Editing an antibody Fv against a Bacillaceae protease inhibitor I9 family protein

The most distinctive residue of this site was the methionine at the very start of the target, a protease inhibitor I9 family protein from Bacillaceae. It offered a flexible hydrophobic side chain right beside the polar end of the backbone.

Target sequence: MPTIYVDPLITMNTNEEITLIIHFRTLPAHAAVAIAKSSGYSLSQEKAEQEVEASHLRFRRDVQRFLSEVGIPFKINHIYKTVFNGVSLSIQGNKIPVLLQSPEIAAIYANKEFKINPPYLQY

Starting Fv: VH: EVQLVQSGPEVKKPGASIKVSCRASGYTFTDYAITWVRQAPGQGLEWMGWILVLFGRTNSAQKFQGRVTMTTDTSTSTAYMEVRSLRSDDTAVYYCARTPWYTTSYEDKEYWGQGTLVTVSS VL: DIVMTQSPLSLPVTLGQPASISCRSSRGLVLYNGRSYLNWFQQRPGQSPRRLIHNASNRDSGVPDRFSGSGSRTDFTLKISRVEAEDVGVYYCMQSLSTTLTFGQGTKVEIK

This is the structural model for those sequences.
Amino acid sequence: MPTIYVDPLITMNTNEEITLIIHFRTLPAHAAVAIAKSSGYSLSQEKAEQEVEASHLRFRRDVQRFLSEVGIPFKINHIYKTVFNGVSLSIQGNKIPVLLQSPEIAAIYANKEFKINPPYLQY
Amino acid sequence: EVQLVQSGPEVKKPGASIKVSCRASGYTFTDYAITWVRQAPGQGLEWMGWILVLFGRTNSAQKFQGRVTMTTDTSTSTAYMEVRSLRSDDTAVYYCARTPWYTTSYEDKEYWGQGTLVTVSS
Amino acid sequence: DIVMTQSPLSLPVTLGQPASISCRSSRGLVLYNGRSYLNWFQQRPGQSPRRLIHNASNRDSGVPDRFSGSGSRTDFTLKISRVEAEDVGVYYCMQSLSTTLTFGQGTKVEIK
């Protein structure tokens, strides 16, 4: 089971609505193309963009399955496809574990995390 | 203290089924996944599948789909893994492990059962 | 499935000397959040597996500091700085990036 990173600033034991910044496992297209090139194979920008679009379709199916069909309210506030691949989503804090069943999710951050420098790709 | 205690060794004939149990203690059973791994004699580790205990949701390796079933009983904090239509190449030690599926630190410990030897012979 | 390839498969070592095990994945295991989804496991003779390293280089609690992990994207290394008798066993890399987990073939470490 791949482990999802959860920002420790997120409070999950509340009925209150929490706004999450969700990072998907599928990279944005420019990053996917750059990584393919550095790995010795080609990936067109168009194909990488199709993978980004597919990730959002799969995520929307996941939230339909895990949230809508069981009556859990949520709101997708913004969609991000360039700096990172993901969404901003509001949900009750105690319903976050239900949302985390989506295999598209790599990490979730509190909305305030945009004021903090993101981690860099380094060992 | 976290413990995973598995059922004892079994000998089965080809075509039979086996259900291995994994009793968990020392933690909140529904907070973690249970992962099943097997190891044939003299061979490496082979991932079989995982179950998200809270939801009963599973995923398994393609080679086992259709003949492996993973379940839990939360009232007894016990996970089960069943293999149907056993063949001689299913002879292995079967392990359960407690694995995190989300974390704030990536430092959650991984705990393993002692293993269950299943021998499939005619 | 992500293929994990270890080398060597058999590693005879002299007590007190260093040992090095390589692992290569068929795709990158690093997300842009900086996390590496590569783990190292130890299995001593007759025992259950034990995770030694997560996130490519982070030692699990209670793992001696003679064990270290390093690597980038697809190429990873486990090192034992000074091999001790208790280090005999089989070592596995494992990727946790995918929902379908995969192990390397294993590297058998034994004292020669």

All structures and binding effects here were model predictions, so experiments might show something different. Numbering runs sequentially along each chain and follows no antibody scheme. Binder residues carry a VH or VL tag, and untagged residues belong to the target.

At the start, VH W50, VH L52 and VH W101 gathered around target M1, while CDR-H3 paired backbone to backbone with target I4 and V6. VH F55 covered the patch around target P97, and VL Y32 reached a separate patch around H23.

Trial 1. In the mutant VH T103→I/VL T99→M, predicted binding was preserved. Isoleucine in CDR-H3 kept threonine's contact with target T3 and its backbone hydrogen bonds to I4 and V6. Methionine in CDR-L3 reached beyond P2 to M1 and P103, but VH Y106 stopped packing against Y5 and VL R73 lost its hydrogen bond to S38. These changes may have cancelled out, and neither edit was kept.

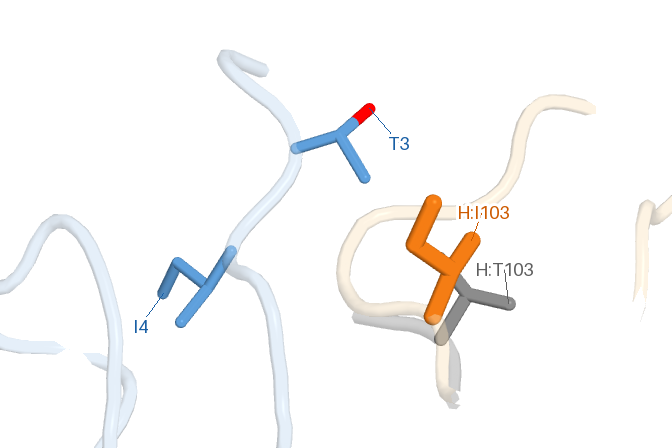
VH T103→I beside target T3 and I4, with the old side chain gray, the new one orange and target residues blue. Throughout, dashed lines are the polar contacts of just the one model drawn; the discussion ignores those that don't recur across predictions.

Trial 2. VH F55→T/VL S98→Q was evaluated for its effect on binding, and the prediction was strongly unfavorable. VH F55 had rested against target P97, V98 and Q101, whereas VL S98 had only grazed P2. The variant could not be placed reliably, leaving no new contacts to read. Removing a ring from a largely hydrophobic patch seemed the likelier cause, though the edits were not separated. Both were dropped.

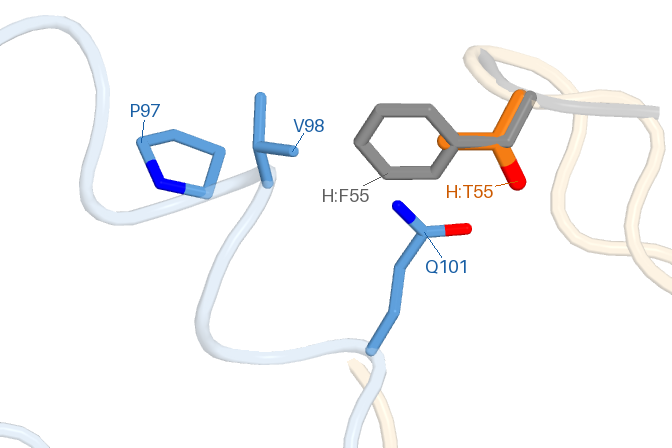
VH F55→T with target P97, V98 and Q101, the variant overlaid on the earlier design's pose.

Trial 3. For the VL Y37→F variant, the modelled interface bound no differently. This CDR-L1 tyrosine had lightly brushed target T3, R25 and A106, and phenylalanine still brushed T3 and R25. The hydroxyl apparently contributed little in this setting. Tyrosine stayed.

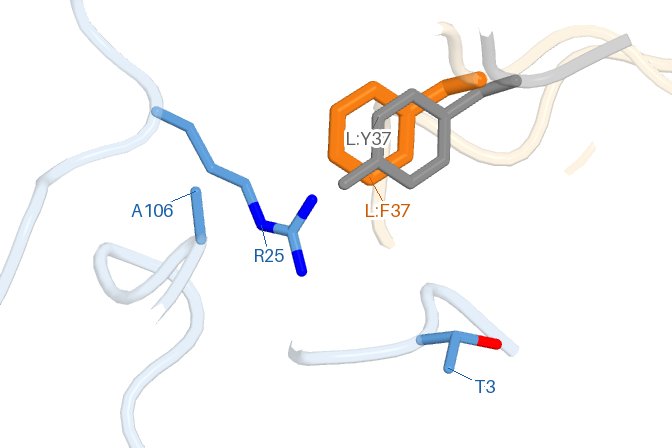
VL Y37→F near target T3, R25 and A106.

Trial 4. As for VL N33→I/VL S98→A, the binder was predicted to bind about as well as before. The CDR-L1 asparagine had skimmed target A107 and Y109, while isoleucine settled against P119 and Q122. Alanine, like serine, hardly reached P2. VL Y32 meanwhile lost L27, P28 and its hydrogen bond to N85, perhaps offsetting the new packing. The working design was unchanged.

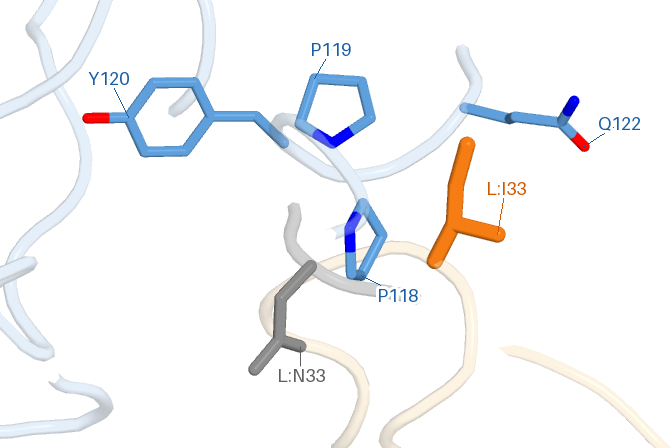
VL N33→I with target P118, P119, Y120 and Q122, the old binder overlaid on the new pose.

Trial 5. The VH T104→E/VL N33→W/VL S98→W variant was built from the working design, and its predicted binding was neither stronger nor weaker. Glutamate kept threonine's contact with target V6 but lost P8. The tryptophans replaced glancing contacts with packing, VL W33 on A107 and VL W98 on R25, P103 and E104. Nearby hydrogen bonds formed to H23 and R25, while the bond to N85 and the VL T99 contact with P2 disappeared. The added bulk brought no net benefit, and the set was left behind.

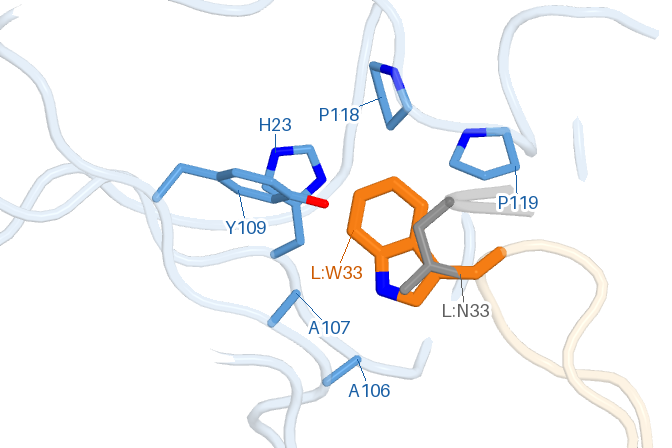
VL N33→W among target H23, A106, A107, Y109, P118 and P119.

Trial 6. VL L97→Y was assessed, and the verdict was a predicted gain. Leucine in CDR-L3 had sat at the fringe of target P2 and R25. With tyrosine there, the residue's backbone hydrogen-bonded to R25, and VL Y37 gained a bond to the T3 backbone. This suggested a better seating of the loops, even though VL Y32 gave up P28 and its bond to N85, and VL R73 its bond to S38. The edit entered the working design.

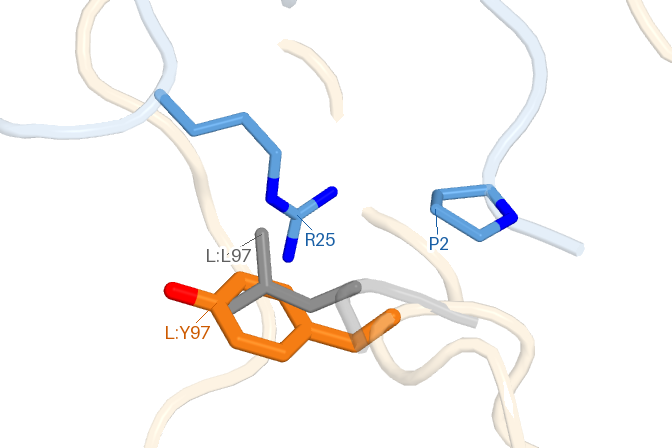
VL L97→Y beside target P2 and R25.

Trial 7. In the mutant VH F55→Y/VH T103→L, predicted binding was greatly diminished. Phenylalanine had covered target P97, V98 and Q101, and threonine had touched T3 while pairing with the I4 backbone. No dependable structure emerged for the new complex. Since VH 103 had tolerated isoleucine and VH 55 had also been changed in trial 2, suspicion fell on the added hydroxyl at VH 55, without proof. The pair was discarded.

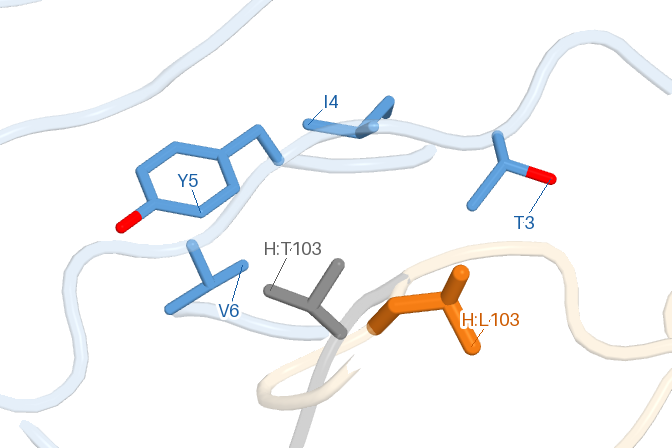
VH T103→L alongside target T3, I4, Y5 and V6.

Trial 8. VH W50→L was evaluated, and the computed effect on binding was unfavorable. The CDR-H2 tryptophan had pressed against target M1, which leucine scarcely reached, and VL Y37 lost its bond to the T3 backbone. Methionine packs well on aromatic faces, so the smaller aliphatic side chain probably left it poorly covered. Tryptophan was retained.

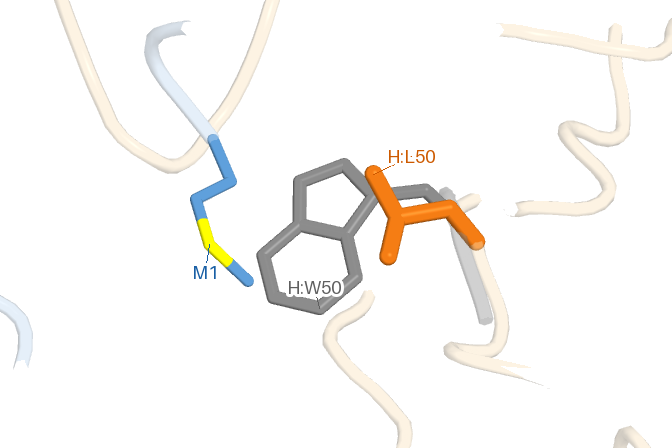
VH W50→L next to target M1.

Trial 9. For the VH T99→H/VL S96→R/VL L101→E variant, the modelled interface bound better. VH T99 had made no lasting contact, and VL L101 had only grazed target M1. Now histidine and glutamate each hydrogen-bonded to the M1 backbone, while arginine, much like serine, remained marginal near M1 and P2. Polar partners for the chain end plausibly outweighed the lost bonds from VL Y37 to T3 and VL R73 to S39. No single edit could take the credit, and all three were carried forward.

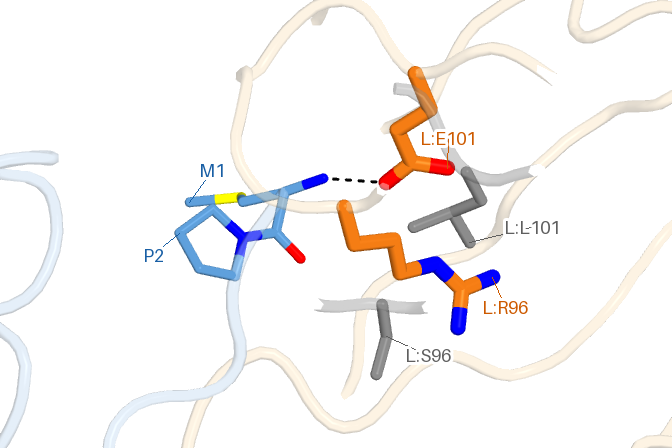
VL S96→R/VL L101→E around target M1 and P2.

Trial 10. As for VL L31→N/VL Y32→Q, the binder ended up with better predicted binding. Leucine had brushed target R25 and L27, whereas asparagine packed against R25 and A106. Tyrosine had by then lain on H23, A106 and A107, bonded to Y109. Glutamine instead nestled among H23, L27, P28, F84 and N85 and hydrogen-bonded to the backbones of F24 and N85. An amide both donates and accepts, which probably suited that exposed backbone. VL N33 also gained bonds to H23 and Y109, and VH H99 to T3. The pair was adopted.

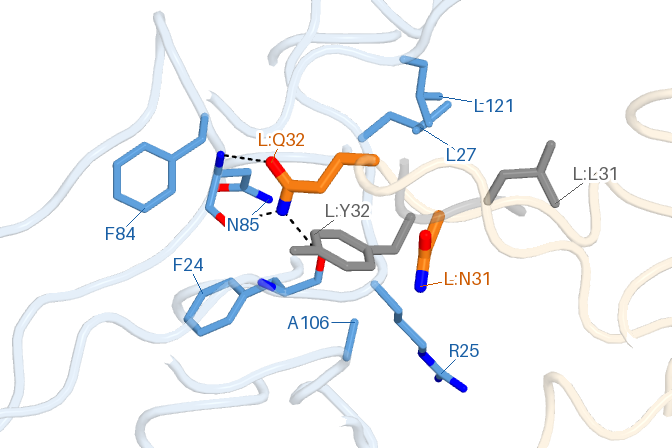
VL L31→N/VL Y32→Q with target F24, R25, L27, F84, N85 and A106.

Trial 11. Built from the working design, VH T103→G/VH K109→L/VL Q32→Y was predicted to be the weaker binder. The restored tyrosine returned to target H23, A106, A107 and Y109, giving up glutamine's bonds to F24 and N85. Glycine kept the backbone pairing with I4 and V6 but lost the packing on T3, and VH 109 made no lasting contact either way. VH H99 also lost its bonds to M1 and T3, and VH W101 left P97. The result fitted a preference for glutamine at VL 32, although a more flexible CDR-H3 could have contributed. None of these edits was kept.

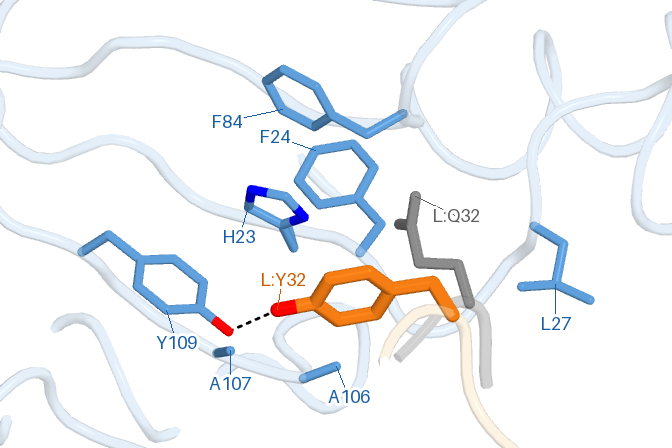
VL Q32→Y with target H23, F24, L27, F84, A106, A107 and Y109.

Trial 12. VH W50→L was assessed on the updated working design, and the verdict was a large predicted loss. Where tryptophan had held target M1, leucine found no stable contact, and the binder shifted on the target. VH W101 came off M1, VH H99 lost its bond to T3, and VH R57 lost its bond to the Q101 backbone. Together with trial 8, this suggested that the ring helped position the surrounding interface. Tryptophan again stayed.

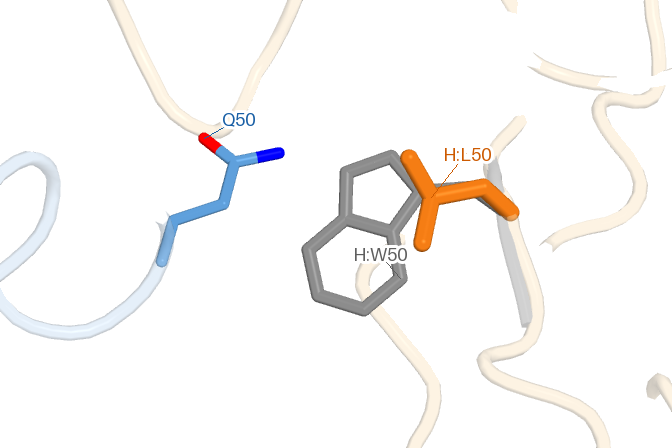
VH W50→L with target Q50, the old binder overlaid on the new pose.

Trial 13. In the mutant VL G34→Y, computed binding was preserved. The CDR-L1 glycine had not engaged the target consistently, while tyrosine reached I35 and Y123. VH R57 gained a hydrogen bond to Q101 as VH H99 lost its bond to T3. The extra packing did not translate into an advantage, so glycine remained.

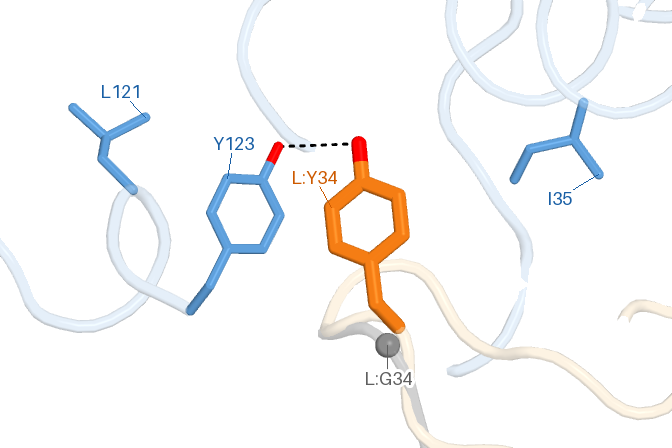
VL G34→Y near target I35, L121 and Y123.

Trial 14. VH W101→Y/VH T104→V/VL G34→D was evaluated, and the binding prediction was strongly unfavorable. Tryptophan had spanned target M1, P97 and L100 while pairing with the I4 backbone, threonine had touched V6 and P8, and glycine had lacked a regular partner. The variant's placement was too uncertain to interpret. Losing the broad indole was a reasonable suspect, but this trial could not assign the cause. The set was rejected.

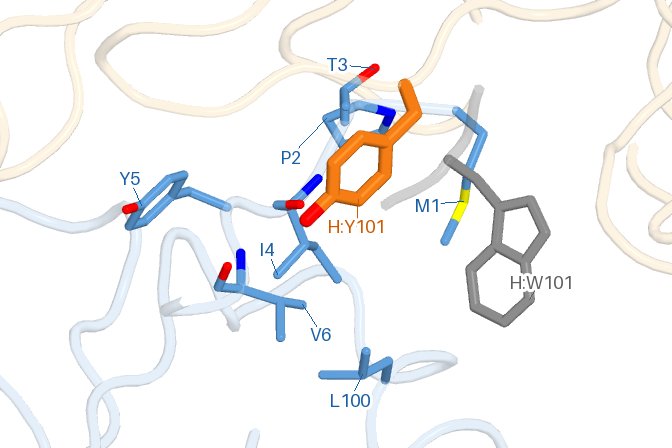
VH W101→Y with target M1 through V6 and L100, the variant overlaid on the earlier design's pose.

Trial 15. For the VH Y102→S/VH D108→Y variant, the interface was predicted to bind better. The direct contacts did not explain this. VH Y102 had packed against target I4, V6, M12 and L100, serine held none of them, and VH 108 had no persistent contact before or after. CDR-H3 appeared to rearrange, with VH W101 now packing on I4 and VH T103 on P97. VH R57 gained a bond to Q101, while VH H99 lost its bonds to M1 and T3, and VH P100 its bond to T3. The loop may simply have fitted better this way. Both edits joined the working design.

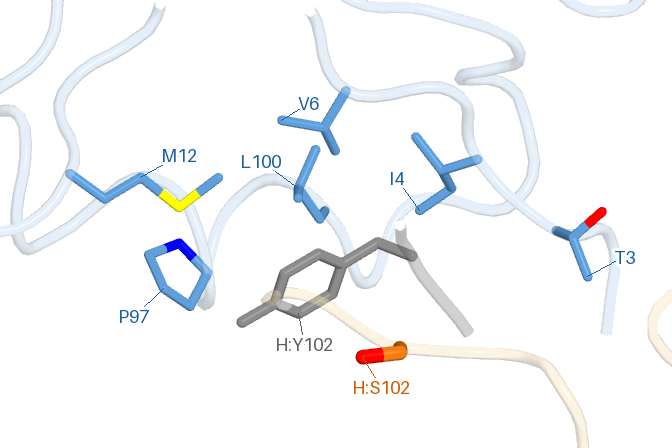
VH Y102→S with target T3, I4, V6, M12, P97 and L100.

Trial 16. As for VL Q32→I/VL N33→W, the binder ended up with far worse predicted binding. Glutamine had bonded to the backbones of target F24 and N85, and asparagine to H23 and Y109. No trustworthy arrangement was found for the variant. Isoleucine has no polar side-chain group and tryptophan is much bulkier than asparagine, so that network probably could not survive. Tryptophan at VL 33 had been tolerated in trial 5, but before this network existed. Neither edit was taken up.

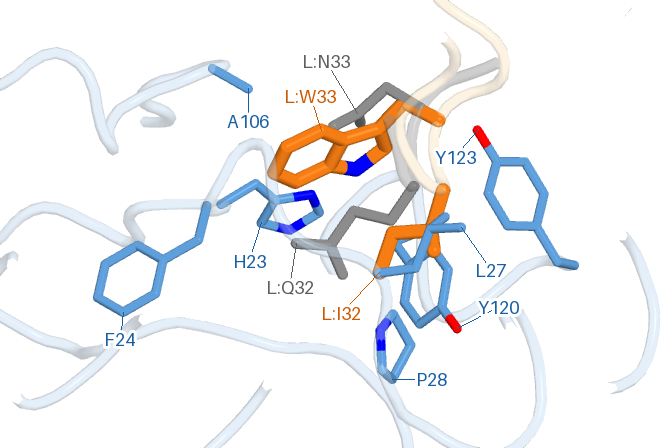
VL Q32→I/VL N33→W with target H23, F24, L27, P28 and A106, the variant overlaid on the earlier design's pose.

Trial 17. The VH W101→Y variant was built from the working design and was predicted to be much the weaker binder. Tryptophan had packed on target M1 and I4. Tyrosine kept M1 but met I4 through a backbone hydrogen bond instead. VH P100 traded packing on T3 for a backbone bond, VH T103 left P97 for Y5 and the I4 backbone, and VH R57 lost a bond to Q101. The recovered backbone bonds apparently could not replace the packing that the indole supported. This isolated edit strengthened the suspicion from trial 14, and it was dropped.

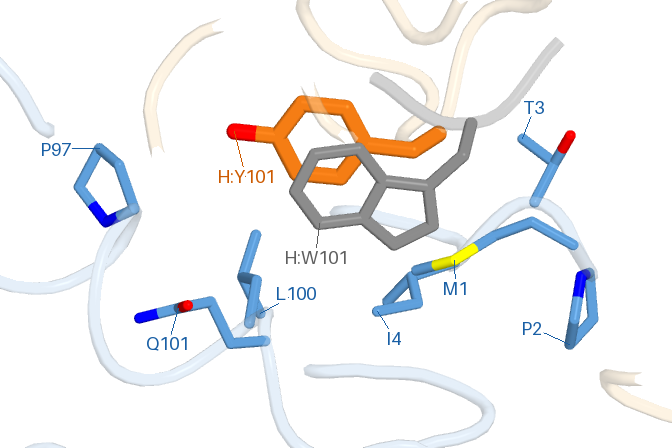
VH W101→Y with target M1 through I4, P97, L100 and Q101.

The best design overall was the one from trial 15, predicted to bind far better than the start, with a confidently modelled interface. It carried VH T99→H/VH Y102→S/VH D108→Y and VL L31→N/VL Y32→Q/VL S96→R/VL L97→Y/VL L101→E.

Final Fv: VH: EVQLVQSGPEVKKPGASIKVSCRASGYTFTDYAITWVRQAPGQGLEWMGWILVLFGRTNSAQKFQGRVTMTTDTSTSTAYMEVRSLRSDDTAVYYCARHPWSTTSYEYKEYWGQGTLVTVSS VL: DIVMTQSPLSLPVTLGQPASISCRSSRGLVNQNGRSYLNWFQQRPGQSPRRLIHNASNRDSGVPDRFSGSGSRTDFTLKISRVEAEDVGVYYCMQRYSTTETFGQGTKVEIK

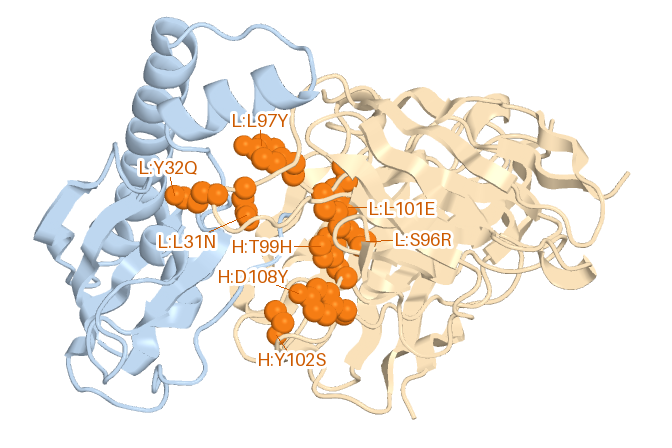
The whole final complex, with the target pale blue, the binder pale orange and side chains that differ from the start as orange spheres.

The predictions favored a binder that satisfied both sides of target M1. Its side chain was covered by VH W50, VH L52, VH H99 and VH W101, and its backbone was met by VL E101 and the backbone of VL S98. The clearest evidence was for tryptophan at VH 50 and VH 101, where single replacements weakened predicted binding. If this target sequence is one domain of a longer protein, that chain end may look different there.

Elsewhere, the predictions favored amide side chains at VL 31 to 33, facing target H23, F24, R25, N85 and Y109, and tyrosine at VL 97 beside R25. They also leaned toward keeping phenylalanine at VH 55 over P97 and V98, though that evidence came only from paired edits. Serine at VH 102 and tyrosine at VH 108 were favored as a pair. The things to avoid were shrinking either tryptophan, replacing the CDR-L1 amides with hydrophobic residues once their network had formed, and counting on extra bulk at VL 34, VL 98 or VL 99, which added contacts without improving predicted binding.